Designing a minibinder against a DUF559 domain-containing protein

The target is a DUF559 domain-containing protein from Plesiomonas shigelloides, and the sequence used here may be a single domain of it. The site is a helical stretch and the loop that follows, positively charged at one end and largely hydrophobic toward the other.

Target sequence: MLVMSEIEARRLLGGQSAIKAKPTSDAKNKKAQERKLRSEVFAQLVGLPKPVSEYVFHPTRKWRLDFAWPEYRLALEIHGGVYSGGRHTRGAGFTEDREKMNEAALLGWTVIEATAEQVRSGKLRGWVERALQRRRIGG

Starting binder, 93 residues: GPVEEAEREIARIEAYYQRLKNETIAYYGRKTRAVERFGARLEERGELTPRAQELVDDALDALMYGKYDRLHELAAIGNRQIAEVERRLAAAL

The predicted pose of the binder on its target:
Amino acid sequence: MLVMSEIEARRLLGGQSAIKAKPTSDAKNKKAQERKLRSEVFAQLVGLPKPVSEYVFHPTRKWRLDFAWPEYRLALEIHGGVYSGGRHTRGAGFTEDREKMNEAALLGWTVIEATAEQVRSGKLRGWVERALQRRRIGG
Amino acid sequence: GPVEEAEREIARIEAYYQRLKNETIAYYGRKTRAVERFGARLEERGELTPRAQELVDDALDALMYGKYDRLHELAAIGNRQIAEVERRLAAAL
Repeated sequence: MLVMSEIEARRLLGGQSAIKAKPTSDAKNKKAQERKLRSEVFAQLVGLPKPVSEYVFHPTRKWRLDFAWPEYRLALEIHGGVYSGGRHTRGAGFTEDREKMNEAALLGWTVIEATAEQVRSGKLRGWVERALQRRRIGG
Repeated sequence: GPVEEAEREIARIEAYYQRLKNETIAYYGRKTRAVERFGARLEERGELTPRAQELVDDALDALMYGKYDRLHELAAIGNRQIAEVERRLAAAL
């Protein structure tokens, strides 16, 4: 793993003459929060089989499951309140999310949904352990 | 006796891999902080273009994934070594 040096960054900046508009503070904060939450999920799962991130599960739609173990048809959907805004609670976004979950179920997926708090509390790890145990025993 | 010997061997294995995990966390922590400081300096100088931000984020993501790839690997190796000790104990009894 290499640390980005000041020299490497200067080369990259020098080559970026057609750069898009600078990101807003809100966009940067959202990205950092998403990385933090994803890191917290990974930390909870150390010692268990490693999941695949952003798994495309549907043959014809571009839906993604946040984390997946395809060999077990097991997945996680993690909900953060700030960037889940109205999409998950109202309107067309809510309807499409329900369709996504139903289609995952019809394709044989078990999807565990958790909030950021349930990740941090360890509830998510407990649910994943139980789900893996059932699949290993044949359930 | 053989049970106590196996327990001591398992404890040594656990301590060894816990040390490697701690070293991994520290290593990736230093690298992550260095990237974050560099991004902050670019921002202070007005040089944090959208492309530069993208590269900083990509580096932070790569460090995160690298850390947890390594931690999962260490856990898997440690678990296999412990299981081997347990098998040898069972065969000796």

All structures here are predictions, and every change in binding is a computational model's assessment of them rather than a measurement.

The binder uses mainly its second helix. Its Asp57 and Asp61 form salt bridges with target Arg35, while its Leu60, Met64, Tyr65 and Tyr68 lie along the target surface from Arg35 to Val46. Binder Asp69, Leu71 and His72 meet the target loop, and Glu43, from the first helix, pairs with target Lys28. Each step mutates the baseline, meaning the best binder so far.

Step 1 combines Glu43Phe, Gly46Asn and Leu71Val, and is far inferior by the score. No reliable binding arrangement is predicted. Phenylalanine cannot keep the salt bridge to target Lys28, and valine has less reach toward target Val46 than leucine. Binder Gly46 has no stable contact, but replacing a loop glycine can strain a turn. Any of the three could be responsible.

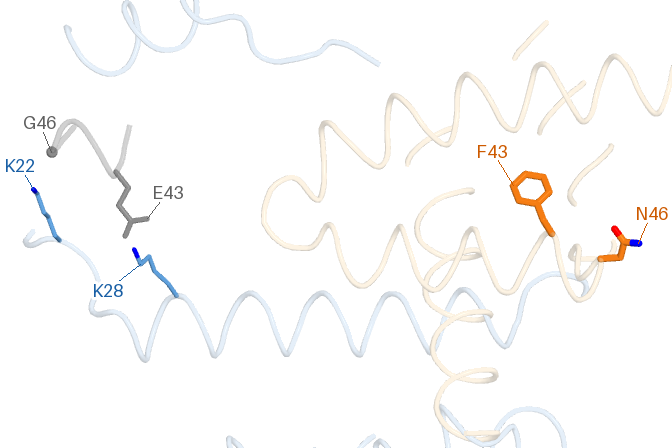
Glu43Phe and Gly46Asn near target Lys22 and Lys28, with old side chains gray, new ones orange and target residues blue. Each close-up shows one of several predicted models, with close polar atoms joined by dashes; the description keeps to bonds found in a majority of the models.

Step 2 makes Glu47Gln, Asp61Phe and Leu63Val. The score marks it inferior, and the binder docks differently. Position 61 gives up its salt bridge with target Arg35 and instead lies against target Phe42, Leu45, Lys50 and Pro51. The other two positions make no lasting contact before or after. Losing a charge pair that holds the helix in register may explain the move.

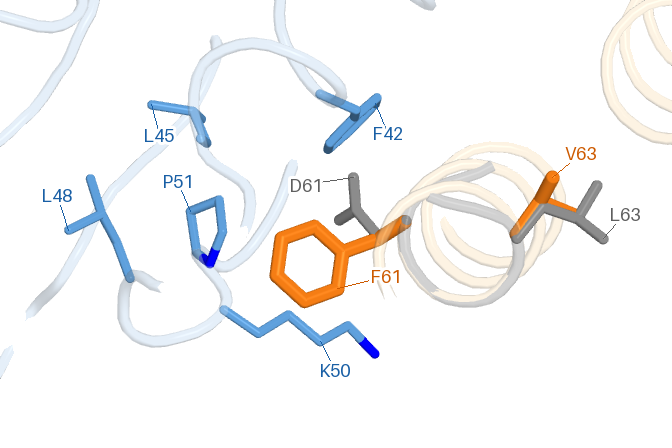
Asp61Phe and Leu63Val with target Phe42, Leu45, Leu48, Lys50 and Pro51.

In step 3, Glu47Gln, Ala52Arg and Ala75Leu give a design that scores as far inferior, with no dependable pose. Of these binder positions only Ala75 reaches the target, grazing Val46 and Gly47. Leucine may be too bulky there, but such sparse contacts do not settle the cause.

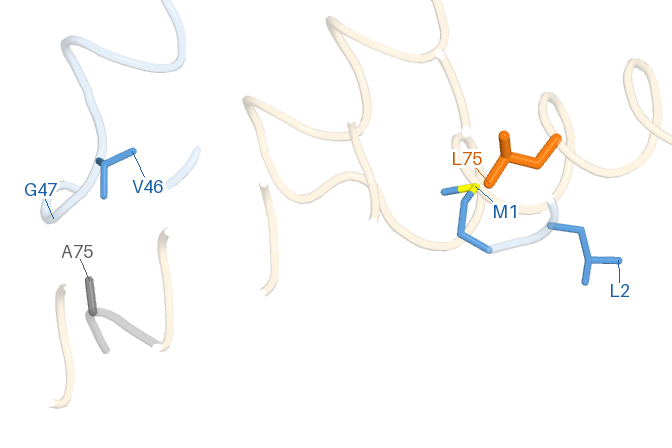
Ala75Leu with target Met1, Leu2, Val46 and Gly47.

Step 4 brings Lys21Met, Gly29Gln and Tyr68Phe, and is superior by the score. Binder Phe68 loses the tyrosine's hydrogen bond to target Ser39, keeps its packing against Ser39, Phe42, Ala43 and Val46, and adds Leu12. Binder Met21 brushes target Val46, while Gln29 makes no stable contact. The pose shifts, bringing binder Glu14 and Tyr17 onto target Leu2 and letting binder Gln18 hydrogen-bond to target Glu8.

A plain ring plausibly suits this mostly nonpolar patch, and replacing a glycine may steady the first helix, but the credit cannot be divided. All three mutations enter the baseline.

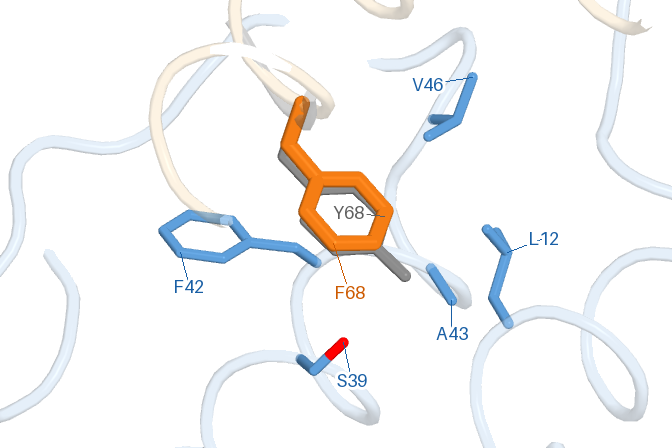
Tyr68Phe with target Leu12, Ser39, Phe42, Ala43 and Val46.

Step 5, Gln18Glu, leaves the score essentially level. The hydrogen bond to target Glu8 disappears and nothing replaces it, which suggests that this peripheral bond contributes little. The baseline keeps Gln18.

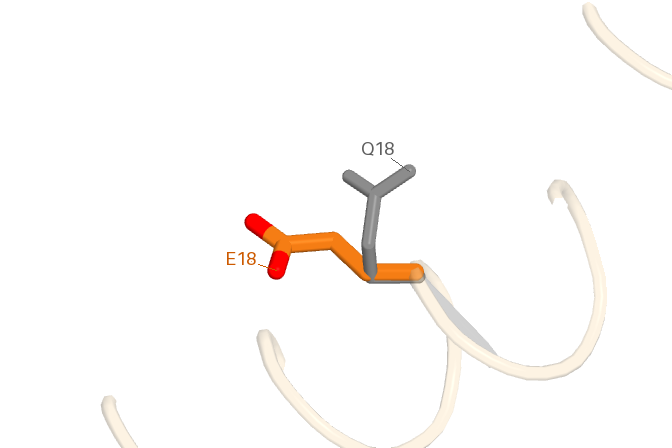
Gln18Glu, with no target residue near enough to draw.

Step 6 introduces Leu60Ile, Lys67Arg and Phe68Leu. By the score it is far inferior, and the model cannot place the binder with confidence. In the baseline, Leu60 rests on target Arg35, Lys67 on target Leu12, and Phe68 on the central patch. The mutations look conservative, yet leucine lacks the ring's broad face and isoleucine branches close to the backbone, so the fit may suffer in several places.

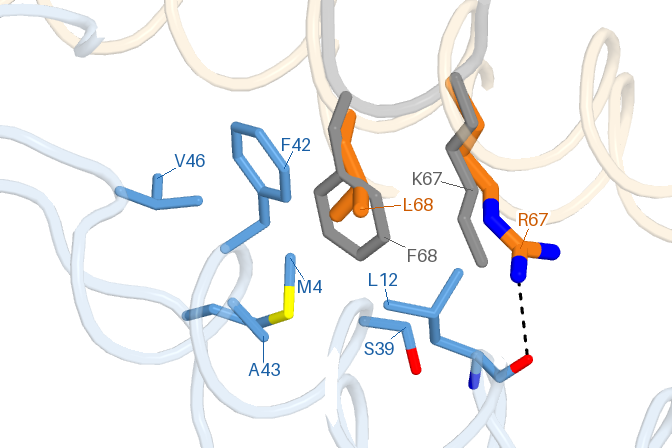
Phe68Leu and Lys67Arg with target Met4, Leu12, Ser39, Phe42, Ala43 and Val46.

With Asp57Ser, Asp61Asn and Tyr65Asp, step 7 comes out far inferior by the score and has no trustworthy pose. The two baseline aspartates pair with target Arg35, and Asp61 also pairs with target Lys31. Binder Tyr65 hydrogen-bonds to target Arg38 and packs against it and Phe42. Neutralizing both acids and removing the ring probably strips too much support from the target's basic helix.

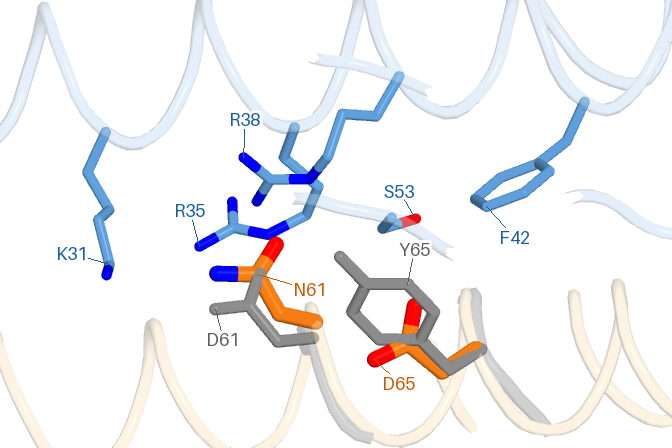
Tyr65Asp and Asp61Asn with target Lys31, Arg35, Arg38 and Phe42.

Leu74Glu, in step 8, scores about even with the baseline. The leucine only skims target Leu2, and the glutamate has no persistent contact, so little seems to be at stake. Leu74 stays.

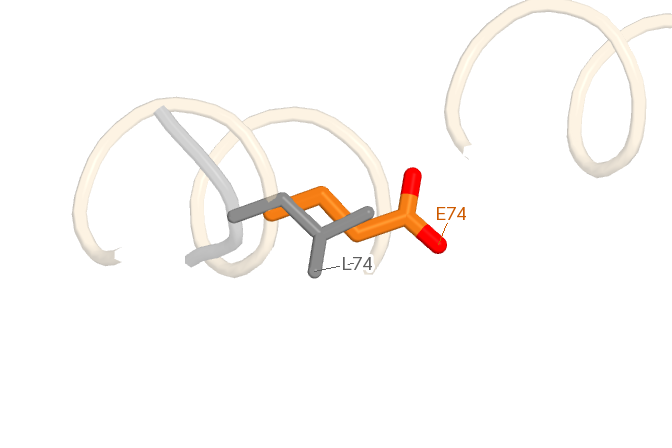
Leu74Glu, with no target residue within drawing range.

Step 9 is His72Asp, which the score finds inferior. The histidine packs against target Leu45, Val46 and Lys50 and hydrogen-bonds to the backbone of Leu48. Aspartate loses that bond and makes only glancing contact with the loop. Despite the nearby target Lys50, it forms no salt bridge. This single mutation suggests that the position needs a side chain that covers nonpolar surface more than it needs a charge.

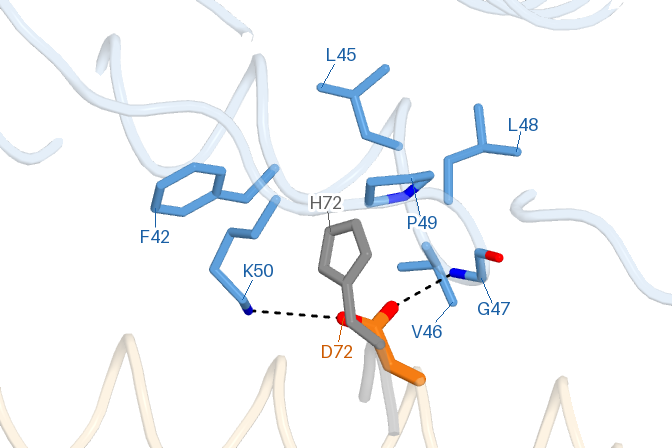
His72Asp with target Phe42 and the stretch from Leu45 to Lys50.

Step 10 joins Glu14Leu, Ala40Gly and Phe68Glu, for an inferior result by the score. Binder Glu68 gains a salt bridge with target Arg38 and still touches Phe42, but leaves Leu12, Ser39, Ala43 and Val46. The pose shifts: binder positions 14 and 17 lose target Leu2, Met64 loses target Ser39, and Tyr65 loses target Phe42. Position 40 has no stable contact either way. The new charge pair apparently cannot repay so much lost packing.

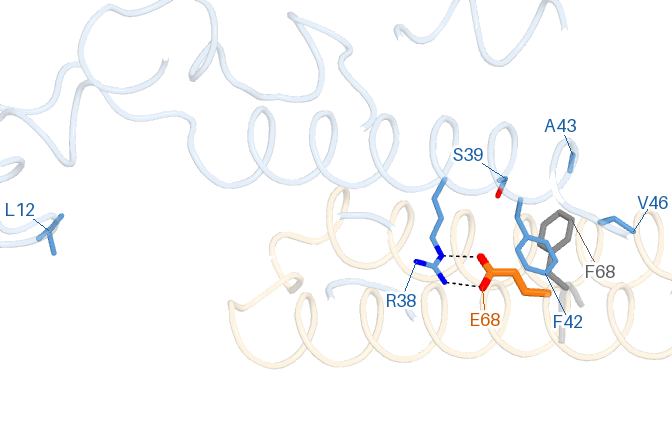
Phe68Glu with target Leu12, Arg38, Ser39, Phe42, Ala43 and Val46.

Step 11 tries Ala40Glu, and the score hardly moves. Neither side chain engages the target, consistent with a position outside the interface. The baseline is unchanged.

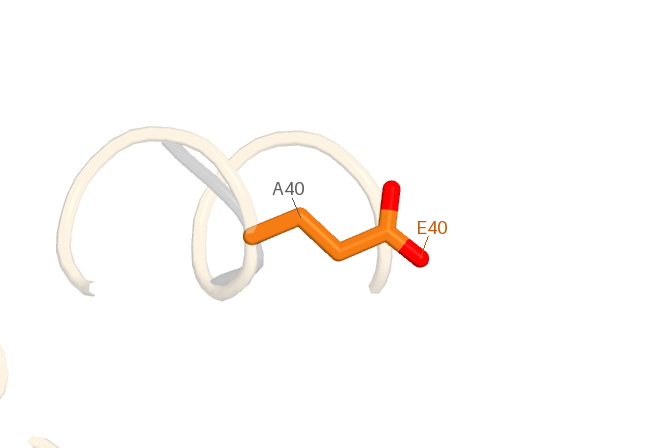
Ala40Glu, with no target residue close enough to show.

In step 12, Gln53Leu is roughly equal by the score. Leucine lies against target Lys28 as glutamine does, presumably because either can meet the lysine's hydrocarbon stem. Binder Lys67 loses its contact with target Leu12, with no evident cost. Gln53 is retained.

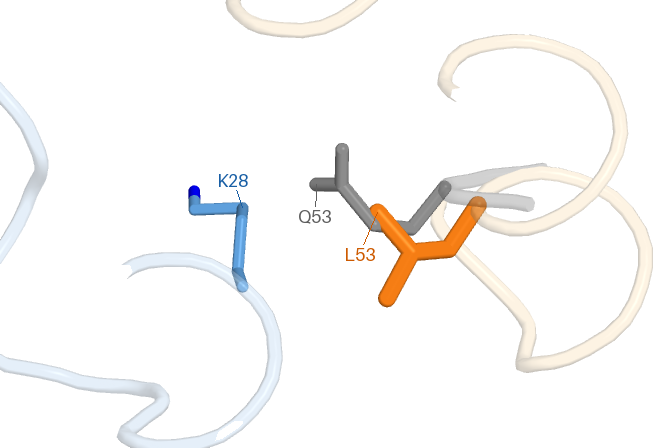
Gln53Leu beside target Lys28.

Gln18Arg, in step 13, makes no real difference to the score and is not kept. The pose shifts and the hydrogen bond to target Glu8 is lost. Arginine could in principle pair with that glutamate, but no stable contact forms. With both charges tolerated, binder position 18 appears unimportant.

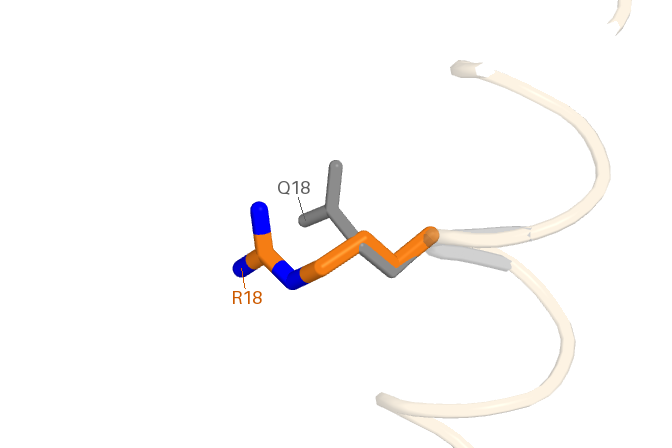
Gln18Arg, with no target residue lying near enough to appear.

Step 14 applies Glu36Lys, Gln53Glu and Met64Lys. The score rates it far inferior, and no convincing pose emerges. In the baseline, Glu36 grazes target Ala18 and Ile19, Gln53 meets target Lys28, and Met64 lies across target Arg35, Arg38 and Ser39. A lysine between two arginines is a likely source of repulsion, although it is not tested alone.

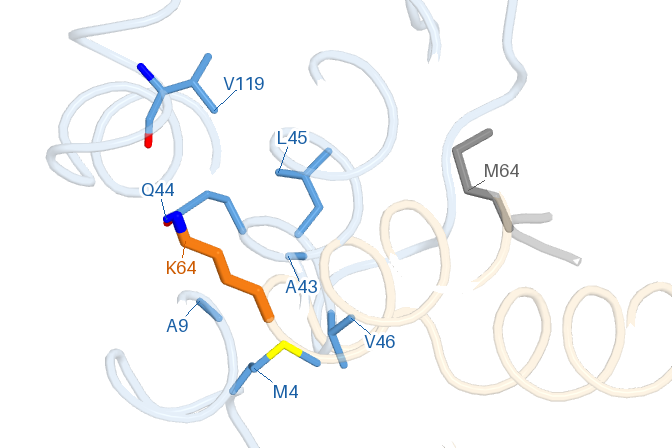
Met64Lys with target residues including Ala43, Gln44, Leu45 and Val46.

Step 15 is His72Phe, and the score judges it superior. The ring keeps the contacts with target Leu45, Val46 and Lys50 and adds Phe42, Pro49 and Pro51. The hydrogen bond to the backbone of target Leu48 is lost, as is the contact of binder Phe68 with target Leu12. Wider hydrophobic packing seems to outweigh these losses, in keeping with the result for aspartate. Here the gain belongs to one mutation, and Phe72 joins the baseline.

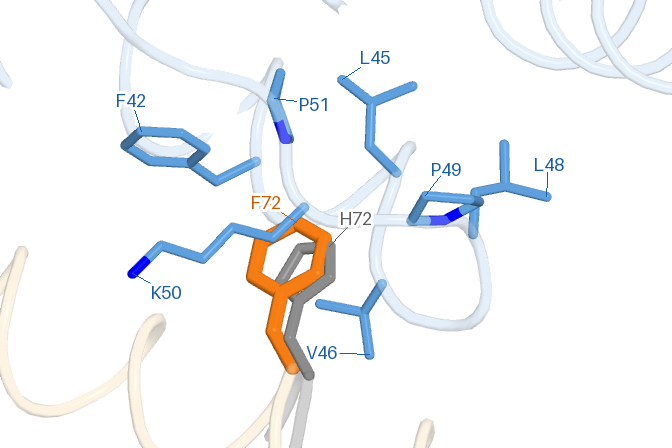
His72Phe with target Phe42, Leu45, Val46, Leu48, Pro49, Lys50 and Pro51.

Step 16 makes Glu43Asp, Phe68Gln and Ala75Gly, and proves far inferior by the score. Binder Asp43 preserves the salt bridge with target Lys28. Gln68, however, keeps only target Phe42, abandoning Ser39, Ala43 and Val46, and Gly75 just grazes target Gly47. The pose shifts, and binder Met21 settles against target Val46. Lost packing at position 68 is the likeliest cause, though glycine may also loosen the helix.

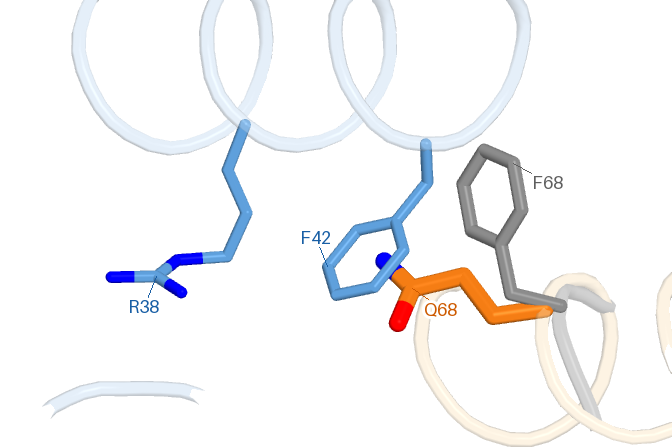
Phe68Gln with target Arg38 and Phe42.

Leu48Ile, Tyr65Asn and Phe72Ile make up step 17, which is far inferior by the score and yields no reliable complex. Binder Leu48 has only a light contact with target Lys28, whereas Tyr65 covers target Arg38 and Phe42, and Phe72 fills the loop. Replacing both rings with smaller side chains probably leaves target Phe42 and its neighbors poorly covered.

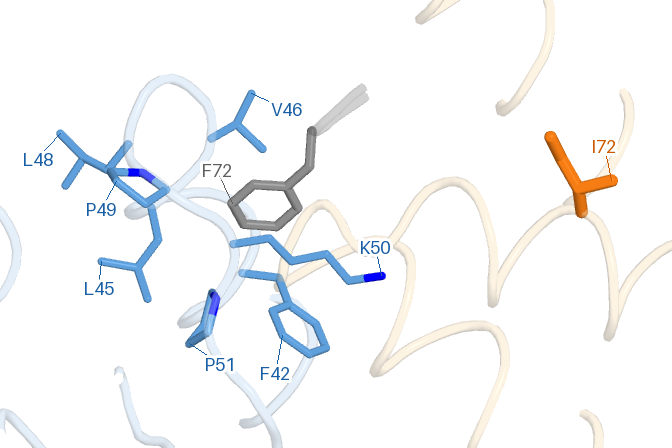
Phe72Ile with target Phe42, Leu45, Val46 and Leu48 through Pro51.

Step 18 combines Leu20Gly, Gln53Asp and Phe72His. It too scores as far inferior, without a credible pose. Histidine supports a pose in earlier designs, so giving up the phenylalanine's loop contacts is unlikely to be the whole explanation. Binder Leu20 has no stable target contact, but glycine there may destabilize the first helix, and Asp53 may fit target Lys28 differently.

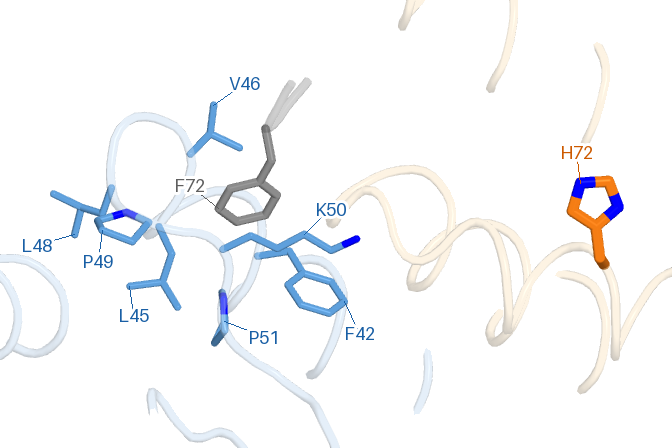
Phe72His with target Phe42, Leu45, Val46 and Leu48 through Pro51.

Step 19 carries Glu43Tyr, Gln53Glu and Phe72Trp, and the outcome is inferior by the score. Binder Tyr43 trades the salt bridge with target Lys28 for packing on Pro23, and Glu53 only brushes that lysine. Binder Trp72 keeps most loop contacts, loses target Pro49, and hydrogen-bonds to the backbones of Leu45 and Leu48. Binder Asn79 loses its hydrogen bond to the backbone of target Gly47. The weaker hold on target Lys28 could matter as much as the larger ring.

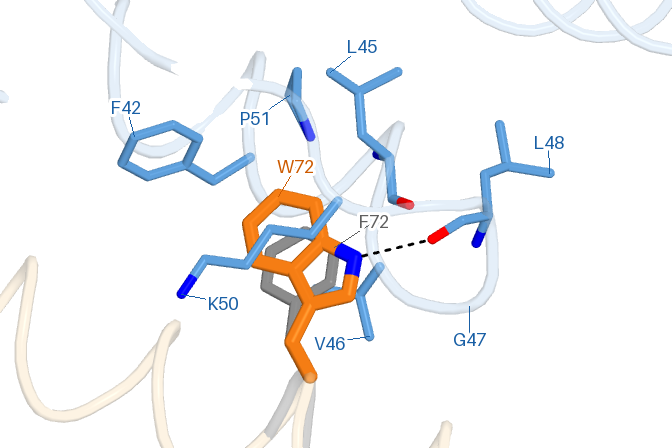
Phe72Trp with target Phe42, Leu45 through Leu48, Lys50 and Pro51.

The best design overall is the one from step 15, carrying Lys21Met, Gly29Gln, Tyr68Phe and His72Phe. It is far superior to the start by the score, and its interface is predicted with confidence.

Final sequence: GPVEEAEREIARIEAYYQRLMNETIAYYQRKTRAVERFGARLEERGELTPRAQELVDDALDALMYGKFDRLFELAAIGNRQIAEVERRLAAAL

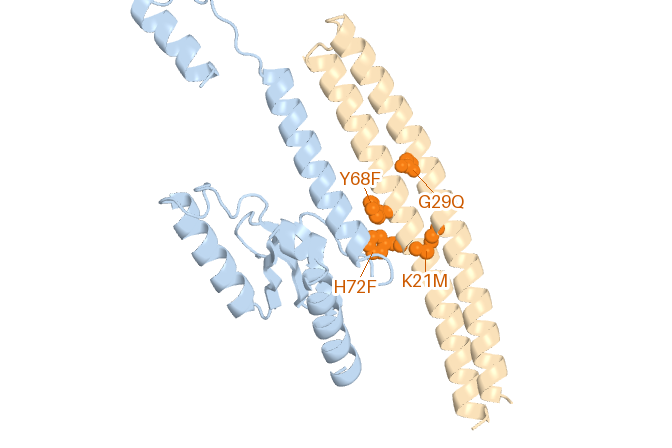
The final complex, with the target pale blue, the binder pale orange and side chains that differ from the start as orange spheres.

For this target, the predictions favor a helix that offers acids to the basic end of the site and aromatic rings to the hydrophobic end. On the binder, that means Glu43 facing target Lys28, Asp57 and Asp61 facing target Arg35, and Asp69 facing target Lys50. Uncharged Leu60 and Met64 lie along the target's arginines, and Tyr65 spans target Arg38 and Phe42. Binder Phe68 covers target Ser39, Phe42, Ala43 and Val46, while Phe72 fills the loop through Pro51, flanked by binder Leu71 and Asn79. Phenylalanine at 72 is the best-supported choice, since it is the only gain made by a single mutation.

The predictions disfavor aspartate at binder position 72. Less certainly, because these mutations come in groups, they argue against nonaromatic residues at 65 and 68, lysine at 64, removing the acids at 43, 57 and 61, and putting glycine into the helices. Binder positions 18, 40 and 74 tolerate the substitutions tried singly, as position 53 tolerates leucine, but none of these improves predicted binding.